A tryptophan on a helix of the target, a DUF5615 domain-containing protein, lies under the starting nanobody, with a proline and several acidic side chains close by. Every structure and every verdict on binding here comes from computation, and none from experiment.

Target sequence: MEYRILVDENTSPRVAESLRGKGYAAEHVHDVLEEGVDDETIAATAREQGYTVLTHDSDFLDPEKRGSIPVVYYGDDTMDTYEIADRVDELITWIPDPRDLPPVTNLSEWK

Starting nanobody: EVQLVESGGGLVQPGRSLTLSCAASGFDFREYIMGWYRQAPGKQRELVAAIRDDRTLYADSVKGRFTISRDNAKNSIYLQMNSLRPEDTALYYCARVKKYNARSYDKYWGQGTQVTVSS

Folding the sequences together gives this model.
């Protein structure tokens, strides 16, 4: 099974573009859902379509909001598009099967 | 033929320690990311620890208590499990995760060794 990455609305669409340039299946939430949808709708879509959610939104750290979906989180506002994509690439190199990803992964650990 | 043979599981009391071993054969051991996974009854399999060269990765639930190590001369990985808790009860699998430079992966599992932490 290959990763499918859903980049949430608080992260630049250029991150999804950079991940696609690295060969990953990545979409920005604005390309697959209506603008303004809530976190519950994002989580439901991710669960149904097998996405791993890449997010800056700390609300996804709450198990009640994310449910069973795997979340890749970054809290550093200064991290640019290339660094986010590079750290995701490193994460996937170490954990190539998305079924093995922990419920929450913090990109700060993936320099 | 690829073989991964786990050993060292058993029944232990909470707070005690165990060391798991995995002997690998049939592939170029040095070229692979190796790992330990576990599956508790009724739960999904989860990554416990992984190792590539000197770099290691741990699940948050085991950081500070478990240590993965690797001996390339013996084609083996180990998991030192300290301060064991009942929540660590699971079937523990040695895994060949991925060839470091490969684009794709073909994860391979051992048969597992049972760890039971109970009073």
């Amino acid at each position: 099974m290959e990763y499918r990455i859903l980049v949430d609305e608080n992260t630049s669409p250029r991150v999804a573009e950079s991940l696609r340039g690295k060969g990953y299946a990545a979409e920005h939430v604005h390309d697959v859902l209506e603008e303004g949808v809530d976190d519950e709708t994002i989580a439901a879509t991710a669960r149904e379509q097998g996405y791993t959610v890449l997010t800056h939104d700390s609300d996804f750290l709450d198990p009640e909001k994310r449910g069973s979906i795997p979340v890749v989180y970054y809290g550093d506002d200064t991290m640019d598009t290339y660094e986010i994509a590079d750290r995701v690439d490193e994460l996937i190199t170490w954990i190539p099967d998305p079924r093995d990803l922990p419920p929450v992964t913090n990109l700060s650990e993936w320099k | 033929e690829v073989q991964l043979v786990e050993s060292g599981g058993g029944l232990v009391q909470p707070g005690r320690s165990l060391t798991l071993s995995c002997a690998a054969s049939g592939f170029d051991f040095r070229e692979y990311i190796m790992g330990w996974y576990r599956q508790a009854p009724g739960k999904q399999r989860e990554l416990v620890a992984a190792i590539r060269d000197d770099r290691t990765l741990y699940a948050d639930s085991v950081k500070g208590r478990f240590t993965i190590s690797r001996d390339n001369a013996k084609n083996s990985i180990y998991l030192q499990m300290n301060s064991l808790r009942p929540e660590d009860t699971a079937l523990y699998y040695c895994a060949r995760v991925k060839k470091y430079n490969a684009r794709s992966y073909d994860k391979y599992w051992g048969q597992g060794t049972q760890v039971t932490v109970s009073s």

Numbering runs sequentially along each chain and follows no antibody scheme. That tryptophan is target Trp94, covered at the start by binder Ile33 in CDR1 and Ala50, Arg52, Arg55 and Leu57 in CDR2. Each round alters the reference, the best design so far. Swapped residues always belong to the binder, and the partners they touch belong to the target.

Round 1 swaps arginine 52 to leucine and leucine 57 to aspartate. Both rest against Trp94; Arg52 also forms a salt bridge with Glu90, while Leu57 reaches Ile95 and Trp110. The variant comes out behind in the prediction and has no reliable pose. Putting a carboxylate among nonpolar side chains is a plausible cost, though the swaps cannot be separated.

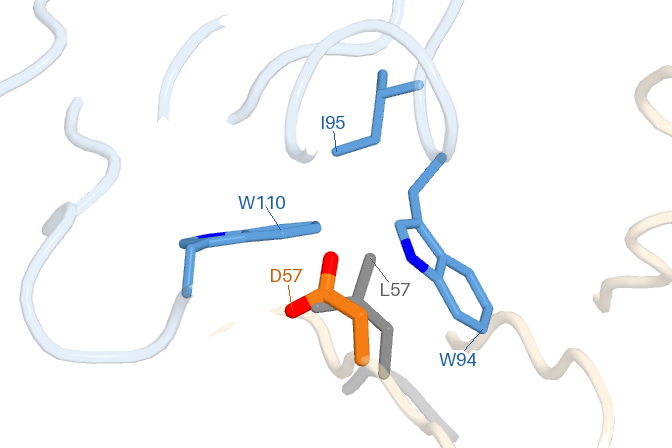
Leucine 57 to aspartate beside target Trp94, Ile95 and Trp110, with the old side chain gray, the new one orange and target residues blue. Throughout, dashed lines are the polar contacts of just the one model drawn; the text follows the consensus of the predictions, so the two can differ.

Round 2 changes arginine 55 to isoleucine and, in CDR3, tyrosine 105 to arginine. Arg55 pairs with Glu90 and lies on Trp94; Tyr105 contacts Pro96 and Asp97 and hydrogen-bonds to the Met1 backbone. This is a poorer predicted binder, so the start remains the reference. No dependable pose emerges, but removing the charge that pairs with Glu90 may contribute.

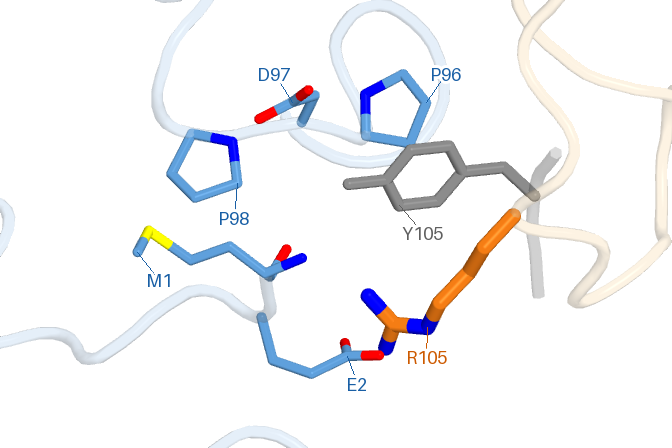
Tyrosine 105 to arginine, overlaid on the reference pose near target Met1, Pro96 and Asp97.

Round 3 takes valine 97 to tryptophan and tyrosine 105 to serine, replacing CDR3 residues that both lean on Pro96. The pair comes out ahead in the prediction and becomes the reference. In a shifted pose, Trp97 keeps the Pro96 contact and hydrogen-bonds to the Thr93 backbone, while Ser105 bonds to Glu2. Binder Arg103 and Ser104 pick up hydrogen bonds too, although binder Ile33 leaves Trp94 and Lys63 loses its salt bridge to target Glu109. An indole offers a broad face and a hydrogen-bond donor that valine lacks, which may explain part of the gain.

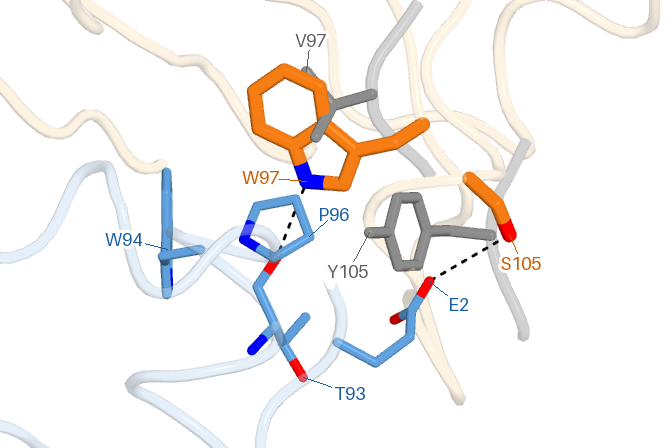
Valine 97 to tryptophan and tyrosine 105 to serine in the new pose, with target Glu2, Thr93 and Pro96.

Round 4 returns tryptophan 97 to valine and changes tyrosine 100 to glycine. Trp97 engages Thr93 and Pro96, whereas Tyr100, also in CDR3, has no steady partner. The prediction puts the variant far behind, without a trustworthy pose. Losing the indole is the likelier cause, though glycine could also loosen the loop.

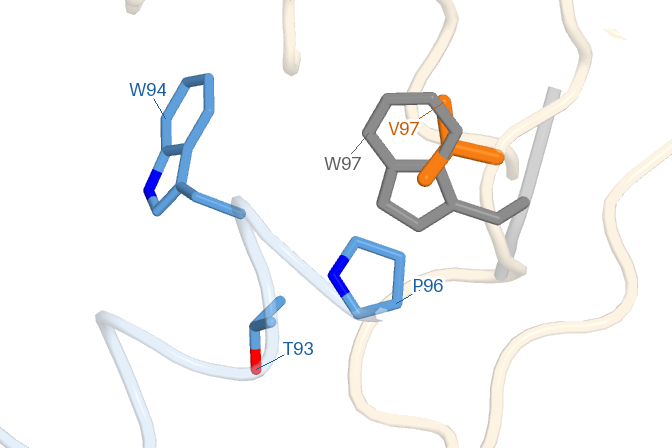
Tryptophan 97 to valine, overlaid on the reference pose beside target Thr93, Trp94 and Pro96.

Round 5 swaps arginine 103 to tyrosine, serine 104 to asparagine and serine 105 to glutamate. This whole CDR3 stretch touches Glu2, with Arg103 also bonding to the Gly23 backbone and Ser104 reaching Met1, Pro96 and Asp97. The result is a far better predicted binder, and all three swaps carry forward. None of the new residues holds a steady contact. Instead, binder Ile33 regains Trp94 and framework Gln44 hydrogen-bonds to target Arg99, while binder Tyr37 and Lys107 give up bonds to Asp100 and Asp97, respectively. Releasing this stretch may let the rest of the nanobody sit better.

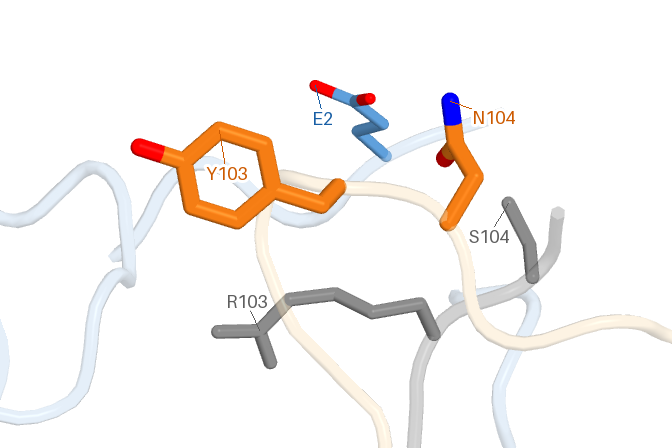
Arginine 103 to tyrosine and serine 104 to asparagine in the new pose, with target Glu2.

Round 6 tries isoleucine 33 to valine, tyrosine 103 to arginine and glutamate 105 to serine. Only Ile33 has steady partners, Thr93 and Trp94. The variant falls behind in the prediction. Val33 merely grazes Thr93, and CDR3 reattaches, with Arg103 at Gly23 and Ser105 at Glu2. Binder Gln44 loses Arg99, and binder Lys99 loses a salt bridge to Asp89. Thinner packing, the reattached loop or both could be responsible.

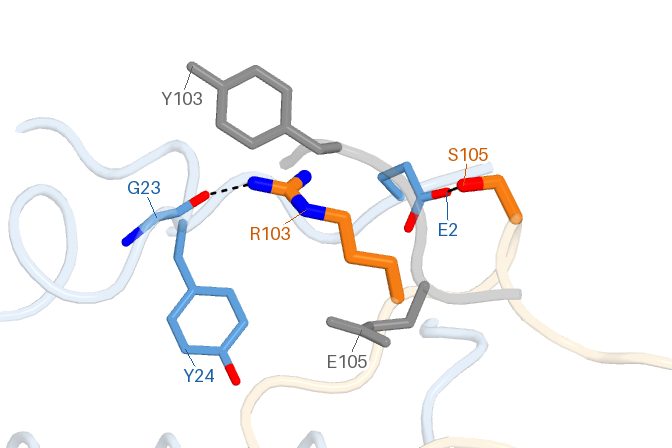
Tyrosine 103 to arginine and glutamate 105 to serine in the new pose, with target Glu2, Gly23 and Tyr24.

Round 7 pairs alanine 102 to glycine with tyrosine 103 to arginine. Ala102 just brushes Gly23, and Tyr103 has no lasting contact. The prediction is about level, and the reference stays. Gly102 finds no partner and Arg103 settles against Glu2, suggesting that position 103 matters little by itself.

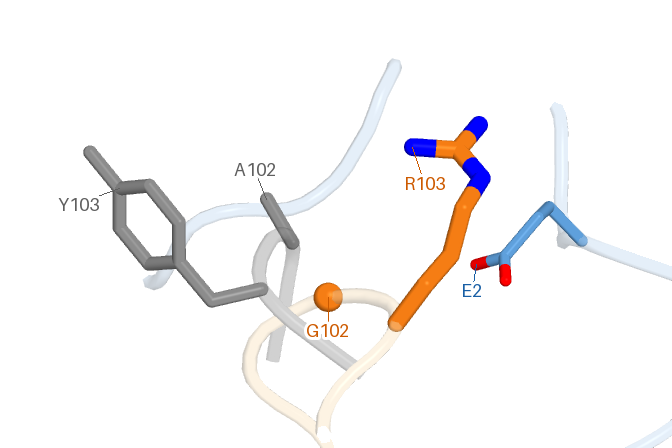
Alanine 102 to glycine and tyrosine 103 to arginine in the new pose, with target Glu2.

Round 8 combines tryptophan 97 to valine, tyrosine 103 to arginine and asparagine 104 to serine. Of these, Trp97 alone holds the target, at Thr93 and Pro96. A far poorer predicted binder results, with no settled pose. Since Arg103 is tolerated in round 7, suspicion falls mainly on the missing tryptophan.

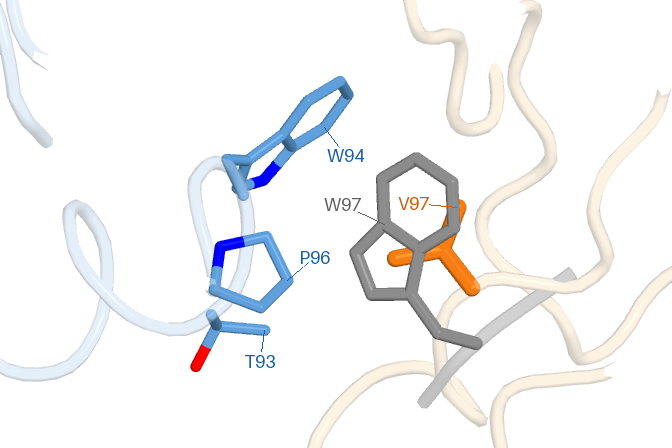
Tryptophan 97 to valine, overlaid on the reference pose near target Thr93, Trp94 and Pro96.

Round 9 swaps arginine 55 to lysine and tyrosine 103 to arginine. Arg55 now spans Glu90, Trp94 and Trp110, while Tyr103 is free. This one comes out behind in the prediction. Lys55 keeps only Trp94, and Arg103 meets Glu2. Binder Asn104 attaches around Met1 and Glu2 as the bonds to target Arg99 and Asp89 disappear. Charge alone seems insufficient at 55, where arginine's flat guanidinium may combine ion pairing with aromatic packing.

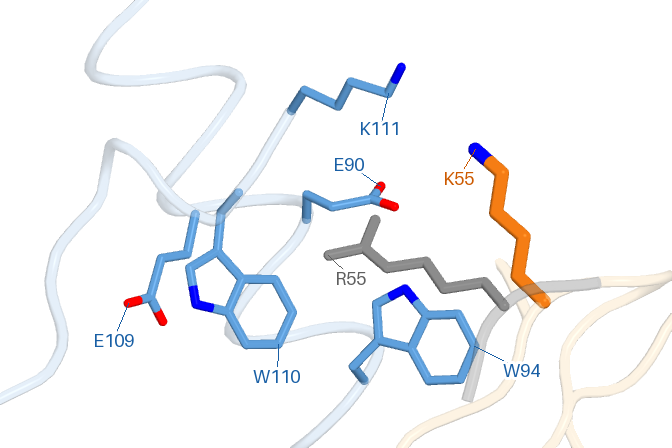
Arginine 55 to lysine among target Glu90, Trp94 and Trp110.

Round 10 changes isoleucine 33 to tryptophan, alanine 50 to phenylalanine and tyrosine 100 to isoleucine. Ile33 and Ala50 sit against Trp94, Ile33 also touches Thr93, and Tyr100 now rests on Tyr24. The variant lands far behind in the prediction and cannot be placed with confidence. The added rings probably crowd Trp94, though no swap is isolated.

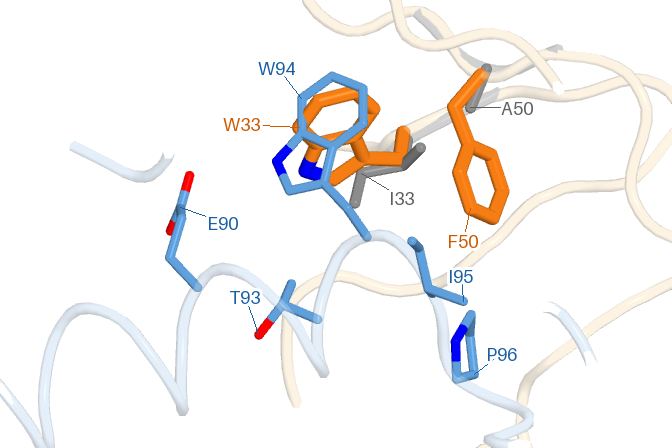
Isoleucine 33 to tryptophan and alanine 50 to phenylalanine, overlaid on the reference pose around target Thr93 and Trp94.

Round 11 takes tyrosine 100 to arginine and asparagine 104 to serine. Tyr100 touches Tyr24; Asn104 has no regular partner. Predicted binding is essentially unchanged, and neither swap is kept. Arg100 lies along Ile92 and Pro96, perhaps replacing the lost ring contact, and Ser104 stays unengaged.

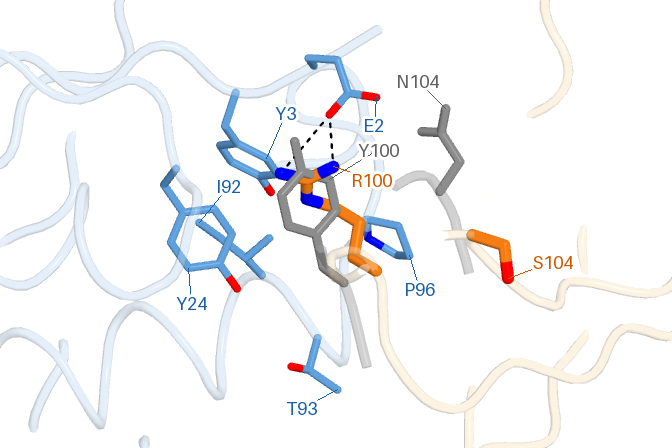
Tyrosine 100 to arginine and asparagine 104 to serine, with target Tyr24, Ile92 and Pro96.

Round 12 swaps tryptophan 97 to tyrosine and lysine 98 to arginine. Trp97 bonds to Thr93 and covers Pro96, while Lys98 only skims Thr93. The variant is a far poorer predicted binder, and its pose is uncertain. Tyrosine is also an aromatic donor, but its hydroxyl may be misplaced for the backbone bond. Arg98 could share the blame.

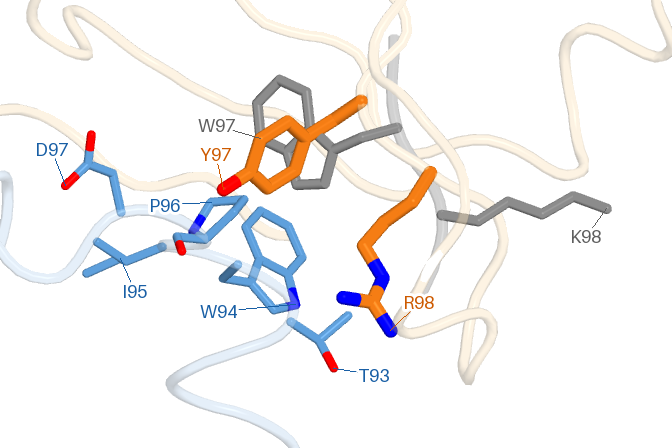
Tryptophan 97 to tyrosine and lysine 98 to arginine, overlaid on the reference pose by target Thr93 and Pro96.

Round 13 alters CDR2: isoleucine 51 to arginine, threonine 56 to lysine and leucine 57 to valine. Ile51 grazes Trp94, Thr56 is free, and Leu57 contacts Trp94, Ile95 and Trp110. In the prediction it comes out far behind. Arg51 and Lys56 add no contact, and Val57 keeps both tryptophans but misses Ile95. In the binder framework, Arg45 gains a salt bridge to Asp100, Leu47 loses its backbone bond to that residue, and Gln44 leaves Arg99. Valine may be too short to maintain the fit.

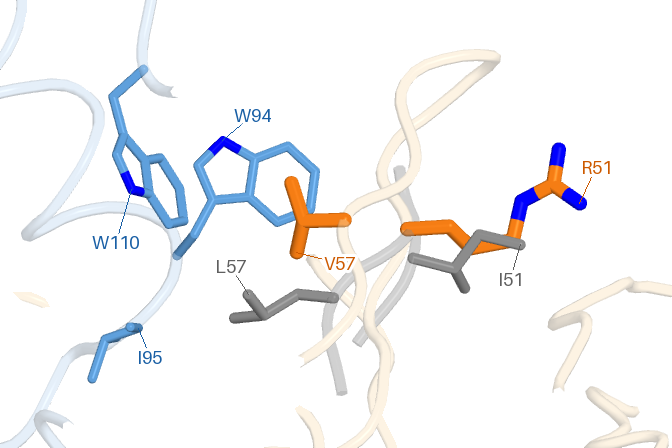
Leucine 57 to valine and isoleucine 51 to arginine, with target Trp94, Ile95 and Trp110.

Round 14 tries tryptophan 97 to isoleucine and lysine 107 to tryptophan, both in CDR3. Trp97 holds Thr93 and Pro96, and Lys107 lightly touches Pro96. The outcome is a far poorer predicted binder with no reliable pose. Isoleucine's side chain cannot donate a hydrogen bond, and an indole at 107 apparently does not compensate.

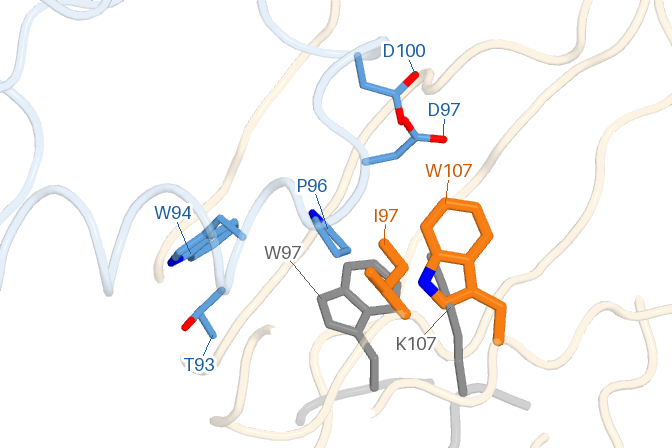
Tryptophan 97 to isoleucine and lysine 107 to tryptophan, with target Thr93, Pro96 and Asp100.

Round 15 changes arginine 52 to aspartate and tyrosine 100 to proline. Arg52 lies on Trp94, no longer paired with Glu90, and Tyr100 on Tyr24. The variant draws roughly level in the prediction, leaving the reference in place. Asp52 still touches Trp94, while Pro100 has no steady contact. Neither the positive charge at 52 nor the ring at 100 appears essential in this pose.

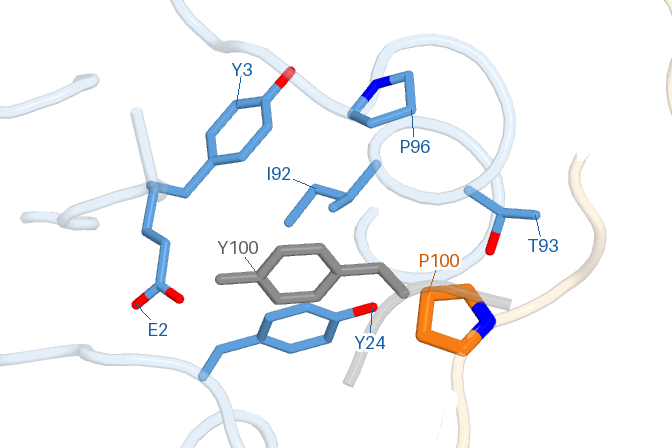
Tyrosine 100 to proline near target Tyr24, Ile92 and Pro96.

Round 16 swaps lysine 98 to threonine, lysine 99 to leucine and tyrosine 100 to phenylalanine. Lys98 brushes Thr93, Lys99 pairs with Asp89, and Tyr100 meets Tyr24. The prediction leaves this design far behind, its placement unresolved. Given the tolerance at 100, the lost salt bridge is a reasonable suspect, although Thr98 may also disturb the loop.

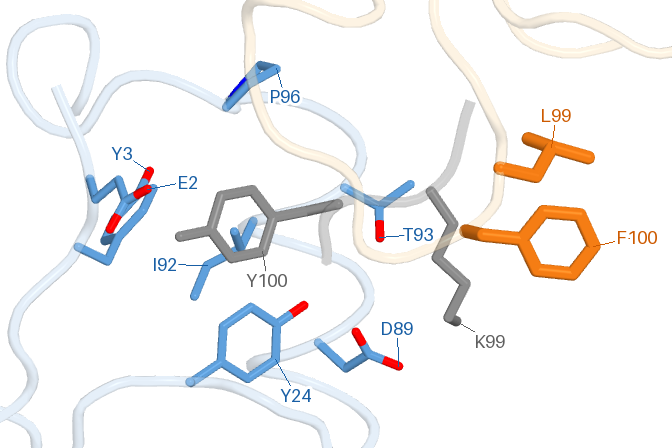
Lysine 99 to leucine and tyrosine 100 to phenylalanine, overlaid on the reference pose with target Tyr24 and Asp89.

Round 17 combines threonine 56 to isoleucine, leucine 57 to valine and lysine 98 to arginine. Thr56 is unengaged, Leu57 nestles among Trp94, Ile95 and Trp110, and Lys98 skims Thr93. It is a far poorer predicted binder. Ile56 scarcely reaches Trp94, Arg98 has no steady partner, and Val57 misses Ile95. Binder Gln44 and Leu47 lose their bonds as in round 13, which points to the shared valine without proving it responsible.

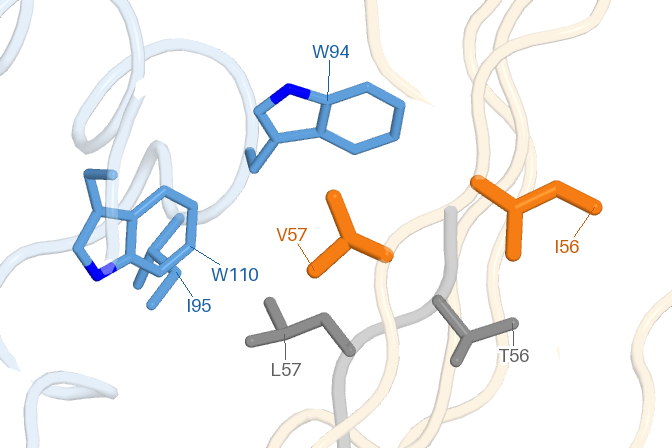
Leucine 57 to valine and threonine 56 to isoleucine beside target Trp94, Ile95 and Trp110.

Round 18 takes tryptophan 97 to phenylalanine, lysine 99 to arginine and asparagine 104 to serine. Trp97 engages Thr93 and Pro96, Lys99 pairs with Asp89, and Asn104 is free. The variant comes out far behind in the prediction, with no dependable pose. Arg99 preserves the charge and Ser104 is tolerated in round 11, so the likeliest cause is phenylalanine's smaller ring and missing donor.

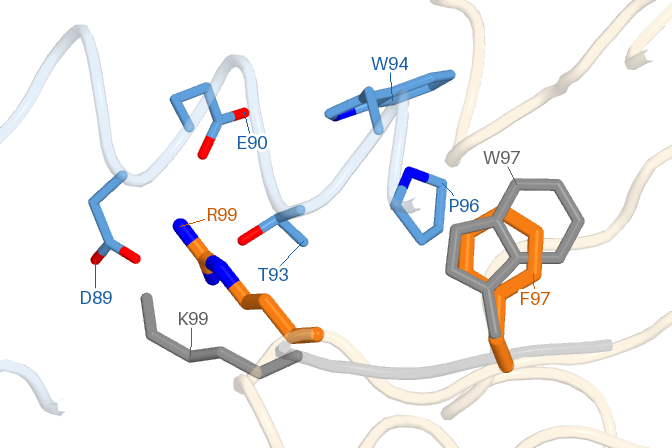
Tryptophan 97 to phenylalanine and lysine 99 to arginine, overlaid on the reference pose with target Asp89, Thr93 and Pro96.

The best design overall is the reference from round 5, a far better predicted binder than the start, with a moderately confident modelled interface. It carries valine 97 to tryptophan, arginine 103 to tyrosine, serine 104 to asparagine and tyrosine 105 to glutamate.

Final nanobody: EVQLVESGGGLVQPGRSLTLSCAASGFDFREYIMGWYRQAPGKQRELVAAIRDDRTLYADSVKGRFTISRDNAKNSIYLQMNSLRPEDTALYYCARWKKYNAYNEDKYWGQGTQVTVSS

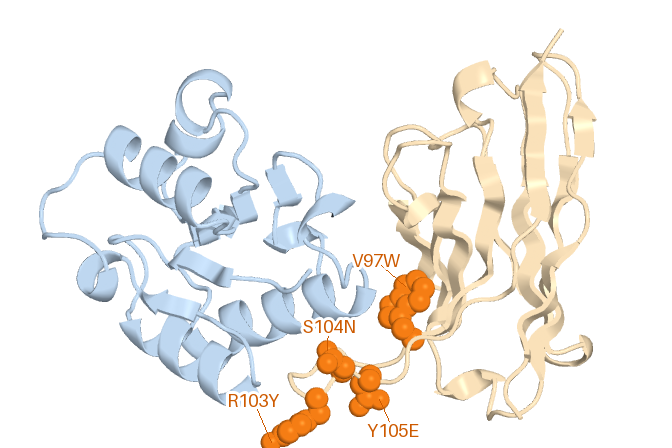
The final complex, with the target pale blue, the binder pale orange and side chains that differ from the start as orange spheres.

The predictions favor a binder that closely covers the target from Thr93 to Pro96. At binder position 97 they favor tryptophan, lying on Pro96 and bonding to the Thr93 backbone; every variant replacing it falls far behind, though each also carries other swaps. Around target Trp94 they favor isoleucine at binder position 33, a small residue at 50 and a leucine at 57 long enough to reach Ile95. Polar contacts border this core: binder Arg55 with target Glu90, Lys99 with Asp89, Gln44 with Arg99, and the Leu47 backbone with Asp100.

Binder positions 52 and 100 look permissive in the final pose, and the stretch from 103 to 105 fares best without steady bonds around target Glu2. The predictions argue against bulky rings at 33 and 50 together, a shortened or charged residue at 57, and swaps that give up the salt bridges from 55 and 99.